# Swaps in a minibinder against a Providencia heimbachae glycosyltransferase

The target is a family 52 glycosyltransferase from Providencia heimbachae, possibly a single domain of it.

Target sequence: DKTVSIFVGSRFKDILHTKNIENLESLITNIDNINSKYDSVIYLRHPRELSKNTFNMVEHHIETISEDYIYKLAKENNILNVIGFGSTCQLNVMNIPNVKIILLQTKLIRNDIVNSFSLFKNSNVSIYDID

Starting binder sequence: MNEEKLEEQEKYLKKLRKIRPILDEKGIDLMDVYKLFSNEEMFNLMSSDMDPEDFIKLVEKRMEAKQ

Modelled complex:
């Protein structure tokens, strides 16, 4: 069984509860906790993310929408973890049978983002606290 | 892998590509669209043969009713 993990990036400054450099640096640091739970995570940068923030993840550059890339990988693998902060990309792929949605939770992100996690009602969704 | 579910997802993605520019032109956030439907309803509509313009009309009707 092949398992692949994808981190779908956000515009990280925009999702912060309190927008300052210290909180951004903390969020970026906490995101690397993904590597403690998931092996060999592929990072898909949000197309409008202008910062040069990097992670201990292999960044993959795509020419199509992230949903197309995720669908391709889902067809090629037994299990696909799609990790993110509750993006529409995650919503658009959550019904693919072998996709598991991982919702990242931290006190550093806005409450309305966490509240929107209720939109992800299905059996293949779990929450991972990265604090 | 359930081939029928994959075919439904392919239809979903095709419709997504067609509705996204229309939503952008109308200033409608896709996250707000997800708030108008249950997950099952949204999946069924997006994976159906429903014309993209008819889907957009349904979205607009639901937004009006929510007010």
């Amino acid at each position: 069984d092949k398992t692949v993990s994808i981190f779908v990036g956000s515009r990280f400054k925009d999702i912060l509860h309190t927008k300052n450099i210290e909180n951004l640096e903390s969020l970026i640091t906490n995101i690397d906790n993904i590597n403690s739970k998931y092996d060999s995570v592929i990072y898909l940068r949000h197309p409008r993310e202008l910062s040069k923030n990097t992670f201990n993840m292999v960044e993959h550059h795509i020419e199509t929408i992230s949903e197309d890339y995720i669908y391709k990988l889902a067809k090629e693998n037994n299990i696909l973890n799609v990790i993110g902060f509750g993006s529409t990309c995650q919503l658009n792929v959550m019904n693919i049978p072998n996709v598991k949605i991982i919702l990242l939770q931290t006190k550093l992100i806005r409450n309305d983002i966490v509240n929107s996690f209720s939109l992800f009602k299905n059996s293949n969704v779990s929450i991972y606290d990265i604090d | 892998m359930n081939e029928e579910k994959l075919e439904e997802q392919e239809k979903y993605l095709k419709k997504l590509r067609k509705i996204r520019p229309i939503l952008d032109e109308k200033g409608i956030d896709l996250m707000d669209v997800y708030k108008l439907f249950s997950n099952e309803e949204m999946f069924n509509l997006m994976s159906s043969d429903m014309d993209p313009e008819d889907f957009i009309k349904l979205v607009e009707k639901r937004m009006e009713a929510k007010q």

All structures and binding outcomes here come from computation, not measurement.

1. The predicted affinity of the R20->K candidate comes out even with the starting design. On binder helix 1, R20 forms a salt bridge with the target's E67, whereas lysine only grazes E67 and I65. The bridge seems dispensable here. The starting design remains the template, meaning the best design so far, on which each candidate is built.

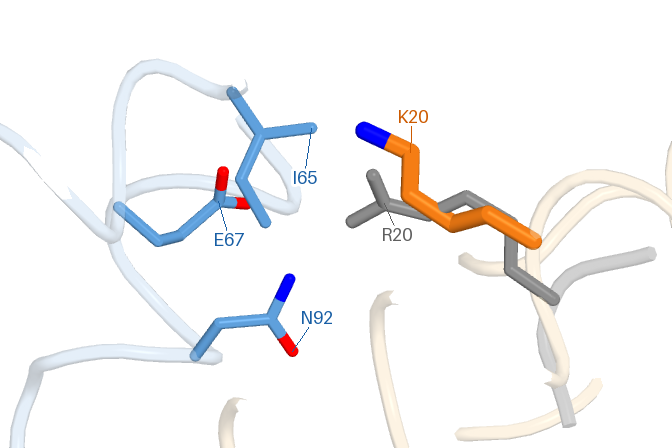
R20->K beside target I65, E67 and N92, with the old side chain in gray, the new one in orange and target residues in blue. Only one of the repeated predictions is pictured each time, with dashes for its possible hydrogen bonds; some don't hold up in repeat predictions, and the text doesn't count them.

2. In the model, Y12->H with M31->F appears to compromise binding. On helix 1, histidine keeps the tyrosine's contact with target N92 but loses its hydrogen bond. On helix 2, phenylalanine adds target S116 to the methionine's contacts with T88, L91 and L119. Binder Y34 also loses its bond to the target's L91 backbone, and binder K35 and N39 lose packing. The rigid ring may displace its neighbors, but either swap could be responsible, and neither is kept.

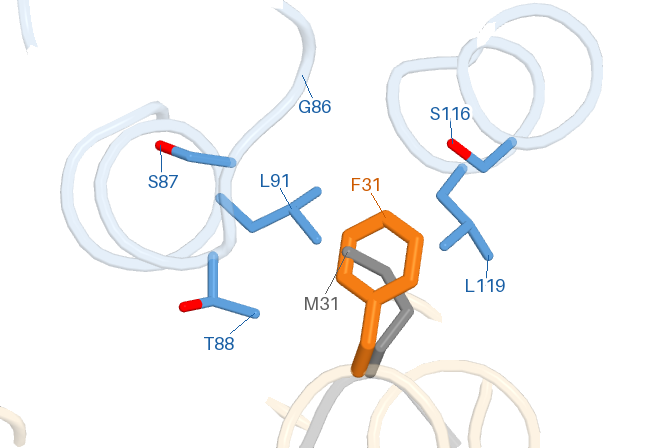
M31->F near target T88, L91, S116 and L119.

3. The candidate carrying Q9->L and Y34->I is predicted to bind far less tightly than the template. The model cannot place it reliably, so its contacts are unknown. In the template, Q9 hydrogen-bonds to the target's N92 backbone, and Y34, on helix 2, bonds to N92 and the L91 backbone. Aliphatic side chains cannot make these bonds, which plausibly explains the loss. Both swaps are dropped.

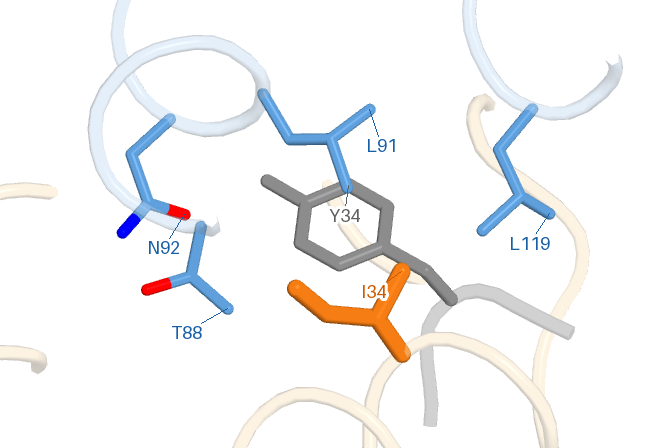
Y34->I near target T88, L91, N92 and L119.

4. The computed effect of N2->R with M31->A on binding is negative. Binder position 2 only brushes target P97 with either residue. Alanine gives up the methionine's packing against target T88, L91 and L119, leaving faint contact with T88 and L119. Uncovering this largely hydrophobic patch is the likelier cause, though it is not tested alone. The template stands.

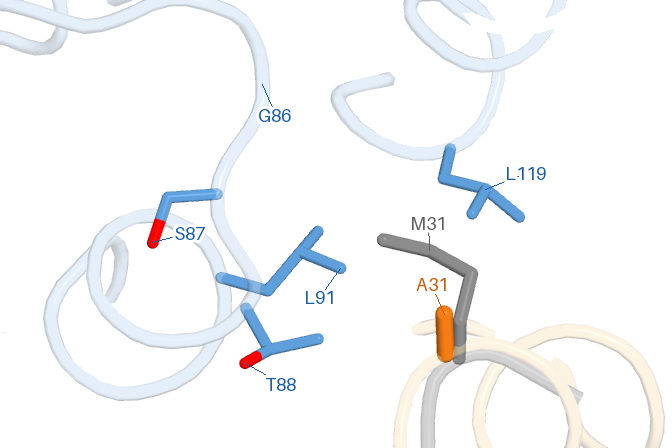
M31->A near target T88, L91 and L119.

5. With K5->R and L6->F, predicted affinity comes out ahead of the template. On helix 1, arginine rests against target P97 as lysine did. Phenylalanine retains the leucine's backbone hydrogen bond to target Y71 and its packing on Y71 and K75, and also reaches A74 and P97. The broader ring probably fills this site better, although the swaps share the credit. Both enter the template.

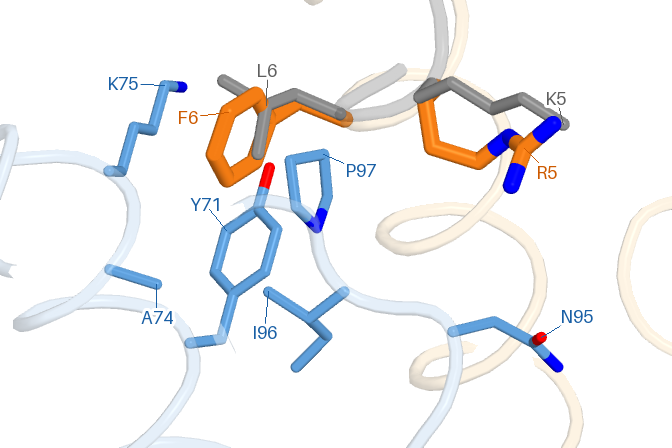
L6->F and K5->R near target Y71, A74, K75 and P97.

6. L30->E appears to boost modelled binding. The leucine on helix 2 only packs against target T88. Glutamate preserves that contact and adds a hydrogen bond to target N92, against which binder Y34 now packs too. These gains seem to outweigh placing a negative charge near the target's E67. The swap is carried forward.

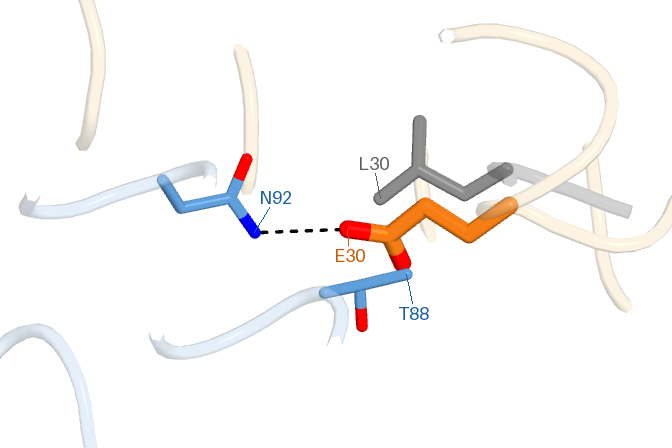
L30->E beside target T88 and N92.

7. The Y34->H candidate is predicted to bind more tightly than the template. Histidine still packs on target L91 and bonds to the N92 side chain, but gives up the tyrosine's packing on N92 and its bonds to the backbone of both. Binder N39 trades a bond to the target's L119 backbone for one to N95. A smaller polar ring may fit more comfortably beside binder E30, but the contacts do not explain the gain. H34 joins the template.

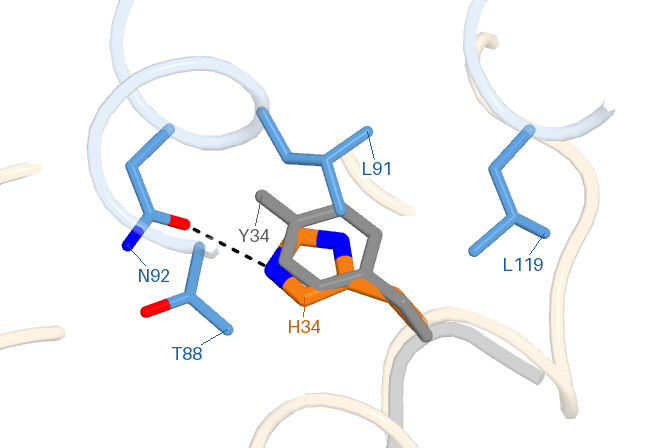
Y34->H near target T88, L91, N92 and L119.

8. The predicted effect of F6->W with L16->W is negative. W6 touches the same target residues as phenylalanine, so its extra bulk brings nothing new. W16, further along helix 1, gains a hydrogen bond to target N92 but loses the leucine's packing on E67. Binder N2 and K35 lose contacts too, suggesting that one or both large rings shift the binder. Neither is kept.

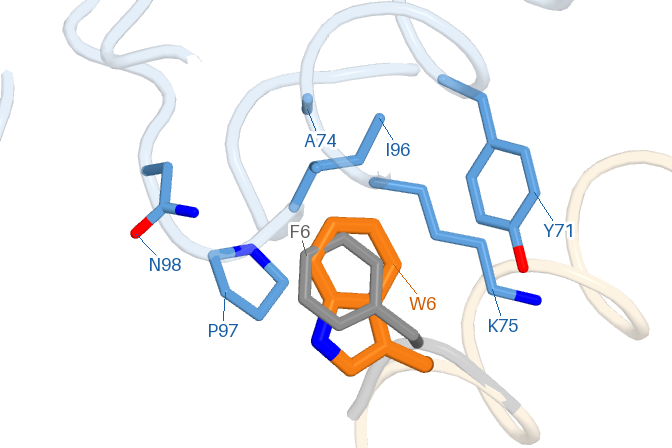
F6->W near target Y71, A74, K75, I96 and P97.

9. For F6->Y with N39->R, computed affinity comes out level with the template. Tyrosine adds a hydrogen bond to target N98 but loses packing on A74 and I96. On helix 3, arginine keeps contact with target M94 and loses the bond to N95. Binder E10 picks up a bond to target Y71 and a salt bridge with K75. Gains and losses may cancel, and the template is unchanged.

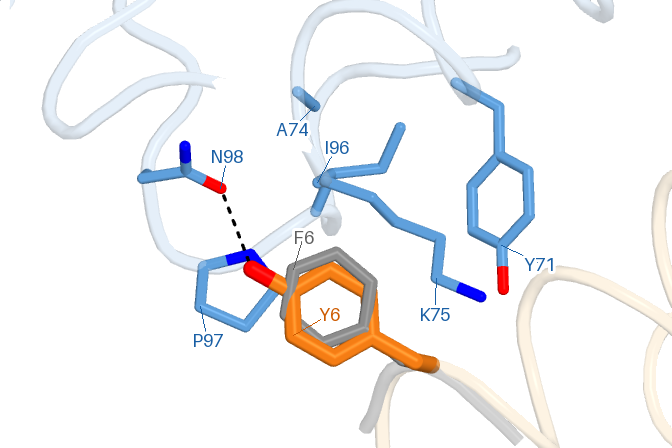
F6->Y near target Y71, A74, K75, I96, P97 and N98.

10. Q9->Y appears to weaken predicted binding. The glutamine on helix 1 lies against target Y71 and I96 and bonds to the N92 backbone. Tyrosine keeps that packing but bonds to the backbone of N95 and I96 instead. Binder E10 gains contacts with target Y71 and K75, while binder F43 loses N95. Despite the new bonds, the ring may be too large for this spot. Q9 stays.

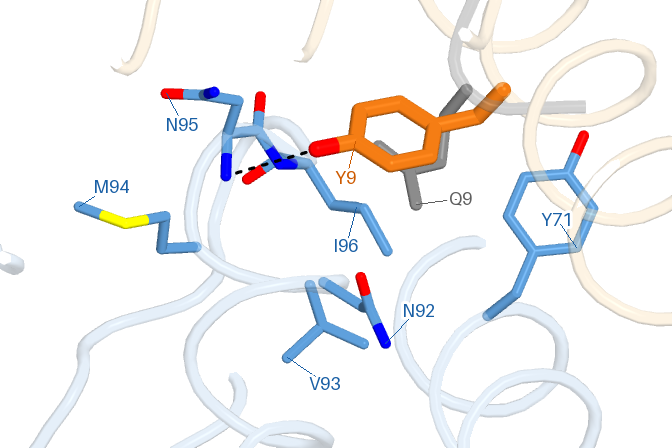
Q9->Y near target Y71, N92, N95 and I96.

11. The Q9->N candidate is expected to bind about as tightly as the template. Asparagine still packs on target Y71 and I96, and its backbone bond goes to N95 instead of N92, while binder N39 loses its own bond to N95. Since asparagine and tyrosine both give up N92, side-chain size seems to matter more than the exact partner. The template keeps glutamine.

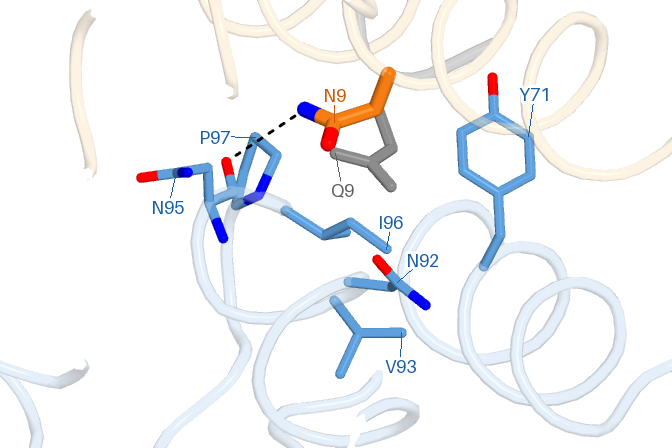
Q9->N near target Y71, N92, N95 and I96.

12. The modelled effect of N39->A is neutral. The asparagine on helix 3 packs on target M94 and bonds to N95, whereas alanine only skims M94 and L119. Binder F6 also loses contact with target I96. The side chain at 39 apparently contributes little, and the swap is not adopted.

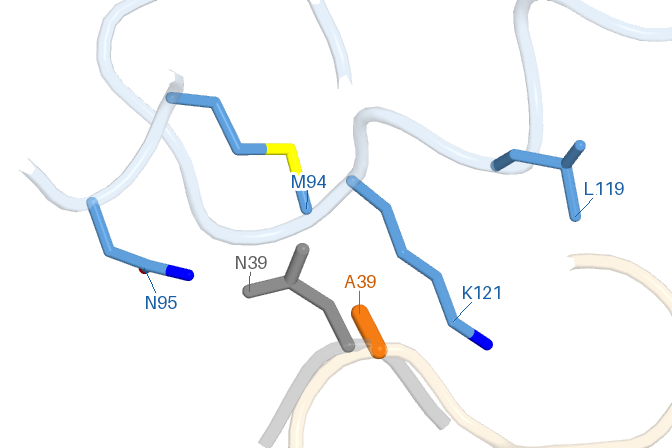
N39->A near target M94, N95, L119 and K121.

13. With L13->I and F43->Y, predicted affinity comes out even. On helix 1, isoleucine keeps contact with target Y71 and exchanges E67 for D68, still offering these acids no polar partner. On helix 3, tyrosine lies against target N95 as phenylalanine does. Binder N39 moves its bond from target N95 to the L119 backbone. The chemistry changes little, and the template stands.

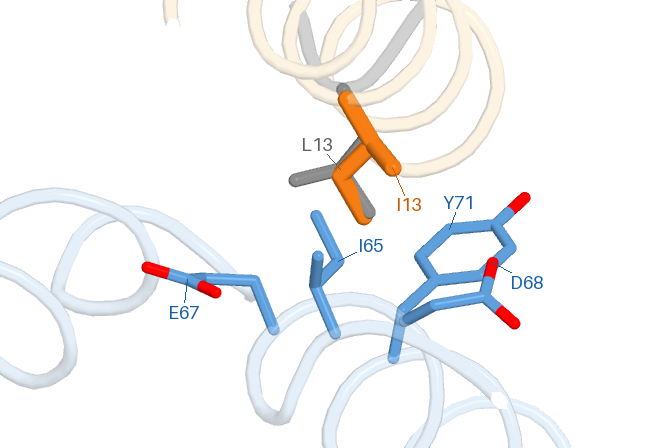
L13->I near target I65, E67, D68 and Y71.

14. In the predictions, E10->R with N39->E appears to be neutral. Binder position 10 hardly reaches target Y71 with either charge. Glutamate at 39 reproduces the asparagine's packing on target M94 and bond to N95. Neither site shows a clear charge preference, and neither swap is kept.

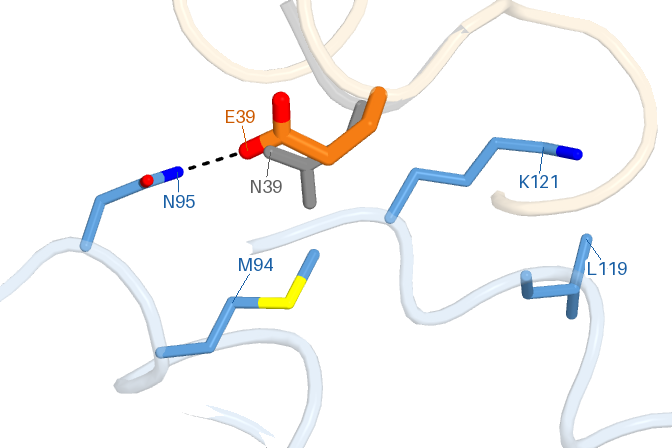
N39->E near target M94, N95, L119 and K121.

15. The F43->Q candidate is computed to bind about as tightly as the template. Glutamine adds a hydrogen bond to the existing contact with target N95. Binder Q9, E10 and R17 gain packing, but Q9 loses its bond to the target's N92 backbone. Position 43 evidently needs no aromatic ring, though F43 stays.

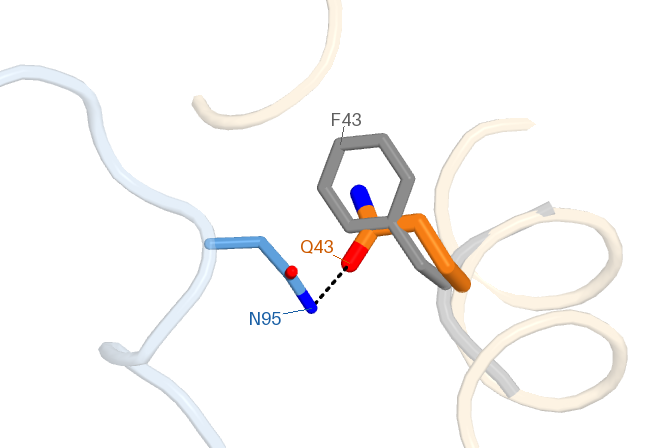
F43->Q beside target N95.

16. The predicted effect of M1->S with L13->N is positive. Neither residue at the binder's first position holds a lasting target contact. Asparagine at 13 gives up the leucine's packing on target Y71, stays against E67, and hydrogen-bonds to D68 and the E67 backbone. Binder R5 gains a bond to the target's N95 backbone, while binder N39 loses its bond to N95. An amide facing this acidic stretch is the likelier source of the gain, though it is not isolated. Both swaps enter the template.

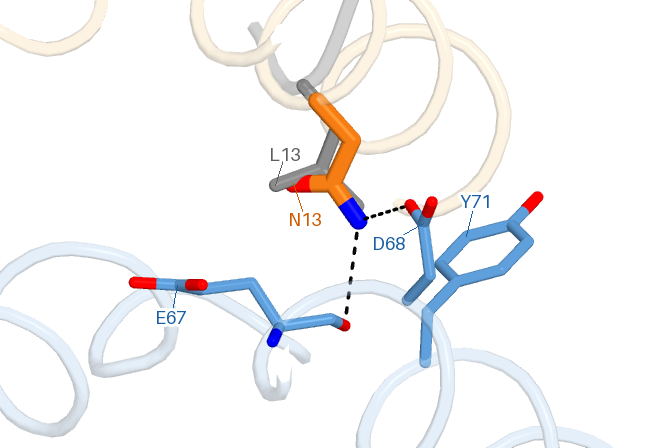
L13->N near target E67, D68 and Y71.

17. With R17->K and F43->N, modelled affinity comes out even with the template. Lysine on helix 1 preserves the packing on target I65 and the salt bridge with D68, so either positive residue seems to serve. Asparagine at 43 still contacts target N95, while binder R5 loses its packing there. Neither swap is adopted.

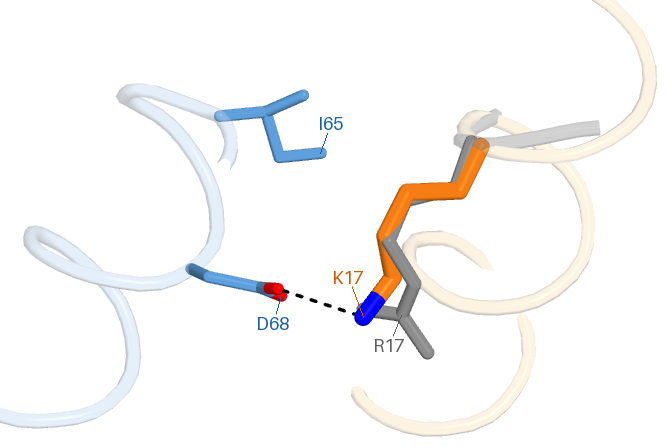
R17->K beside target I65 and D68.

The best design overall is candidate 16, which carries M1->S, K5->R, L6->F, L13->N, L30->E and Y34->H. It is predicted to bind far better than the starting design, with a confidently modelled interface.

Final binder sequence: SNEERFEEQEKYNKKLRKIRPILDEKGIDEMDVHKLFSNEEMFNLMSSDMDPEDFIKLVEKRMEAKQ

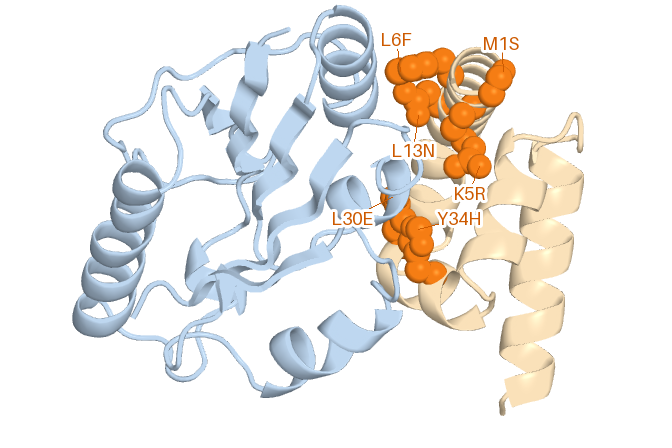
The final complex, with the target in pale blue, the binder in pale orange and side chains that differ from the start as orange spheres.

The predictions favor an interface carried by binder helices 1 and 2. On helix 1, they favor phenylalanine at 6 against target Y71, A74, K75, I96 and P97, accompanied by R5, and a modest amide at 9 that reaches the target backbone. The target's acidic E67 and D68 appear to suit asparagine at binder position 13 and a positive residue at 17.

Target N92 is the polar hub, taking hydrogen bonds from binder Q9, Y12, E30 and H34. E30 and H34 each improve predicted binding as single swaps. Beside them, methionine at 31 covers target T88 and L91, and both replacements tried occur in candidates predicted to bind less well. Binder positions 10, 20, 39 and 43 tolerate the swaps tried.

The predictions argue against tyrosine at 9, tryptophans at 6 and 16 together, and above all aliphatic residues at both 9 and 34. Extra hydrogen bonds do not by themselves ensure a predicted gain, and the side chain apparently has to fit its site as well.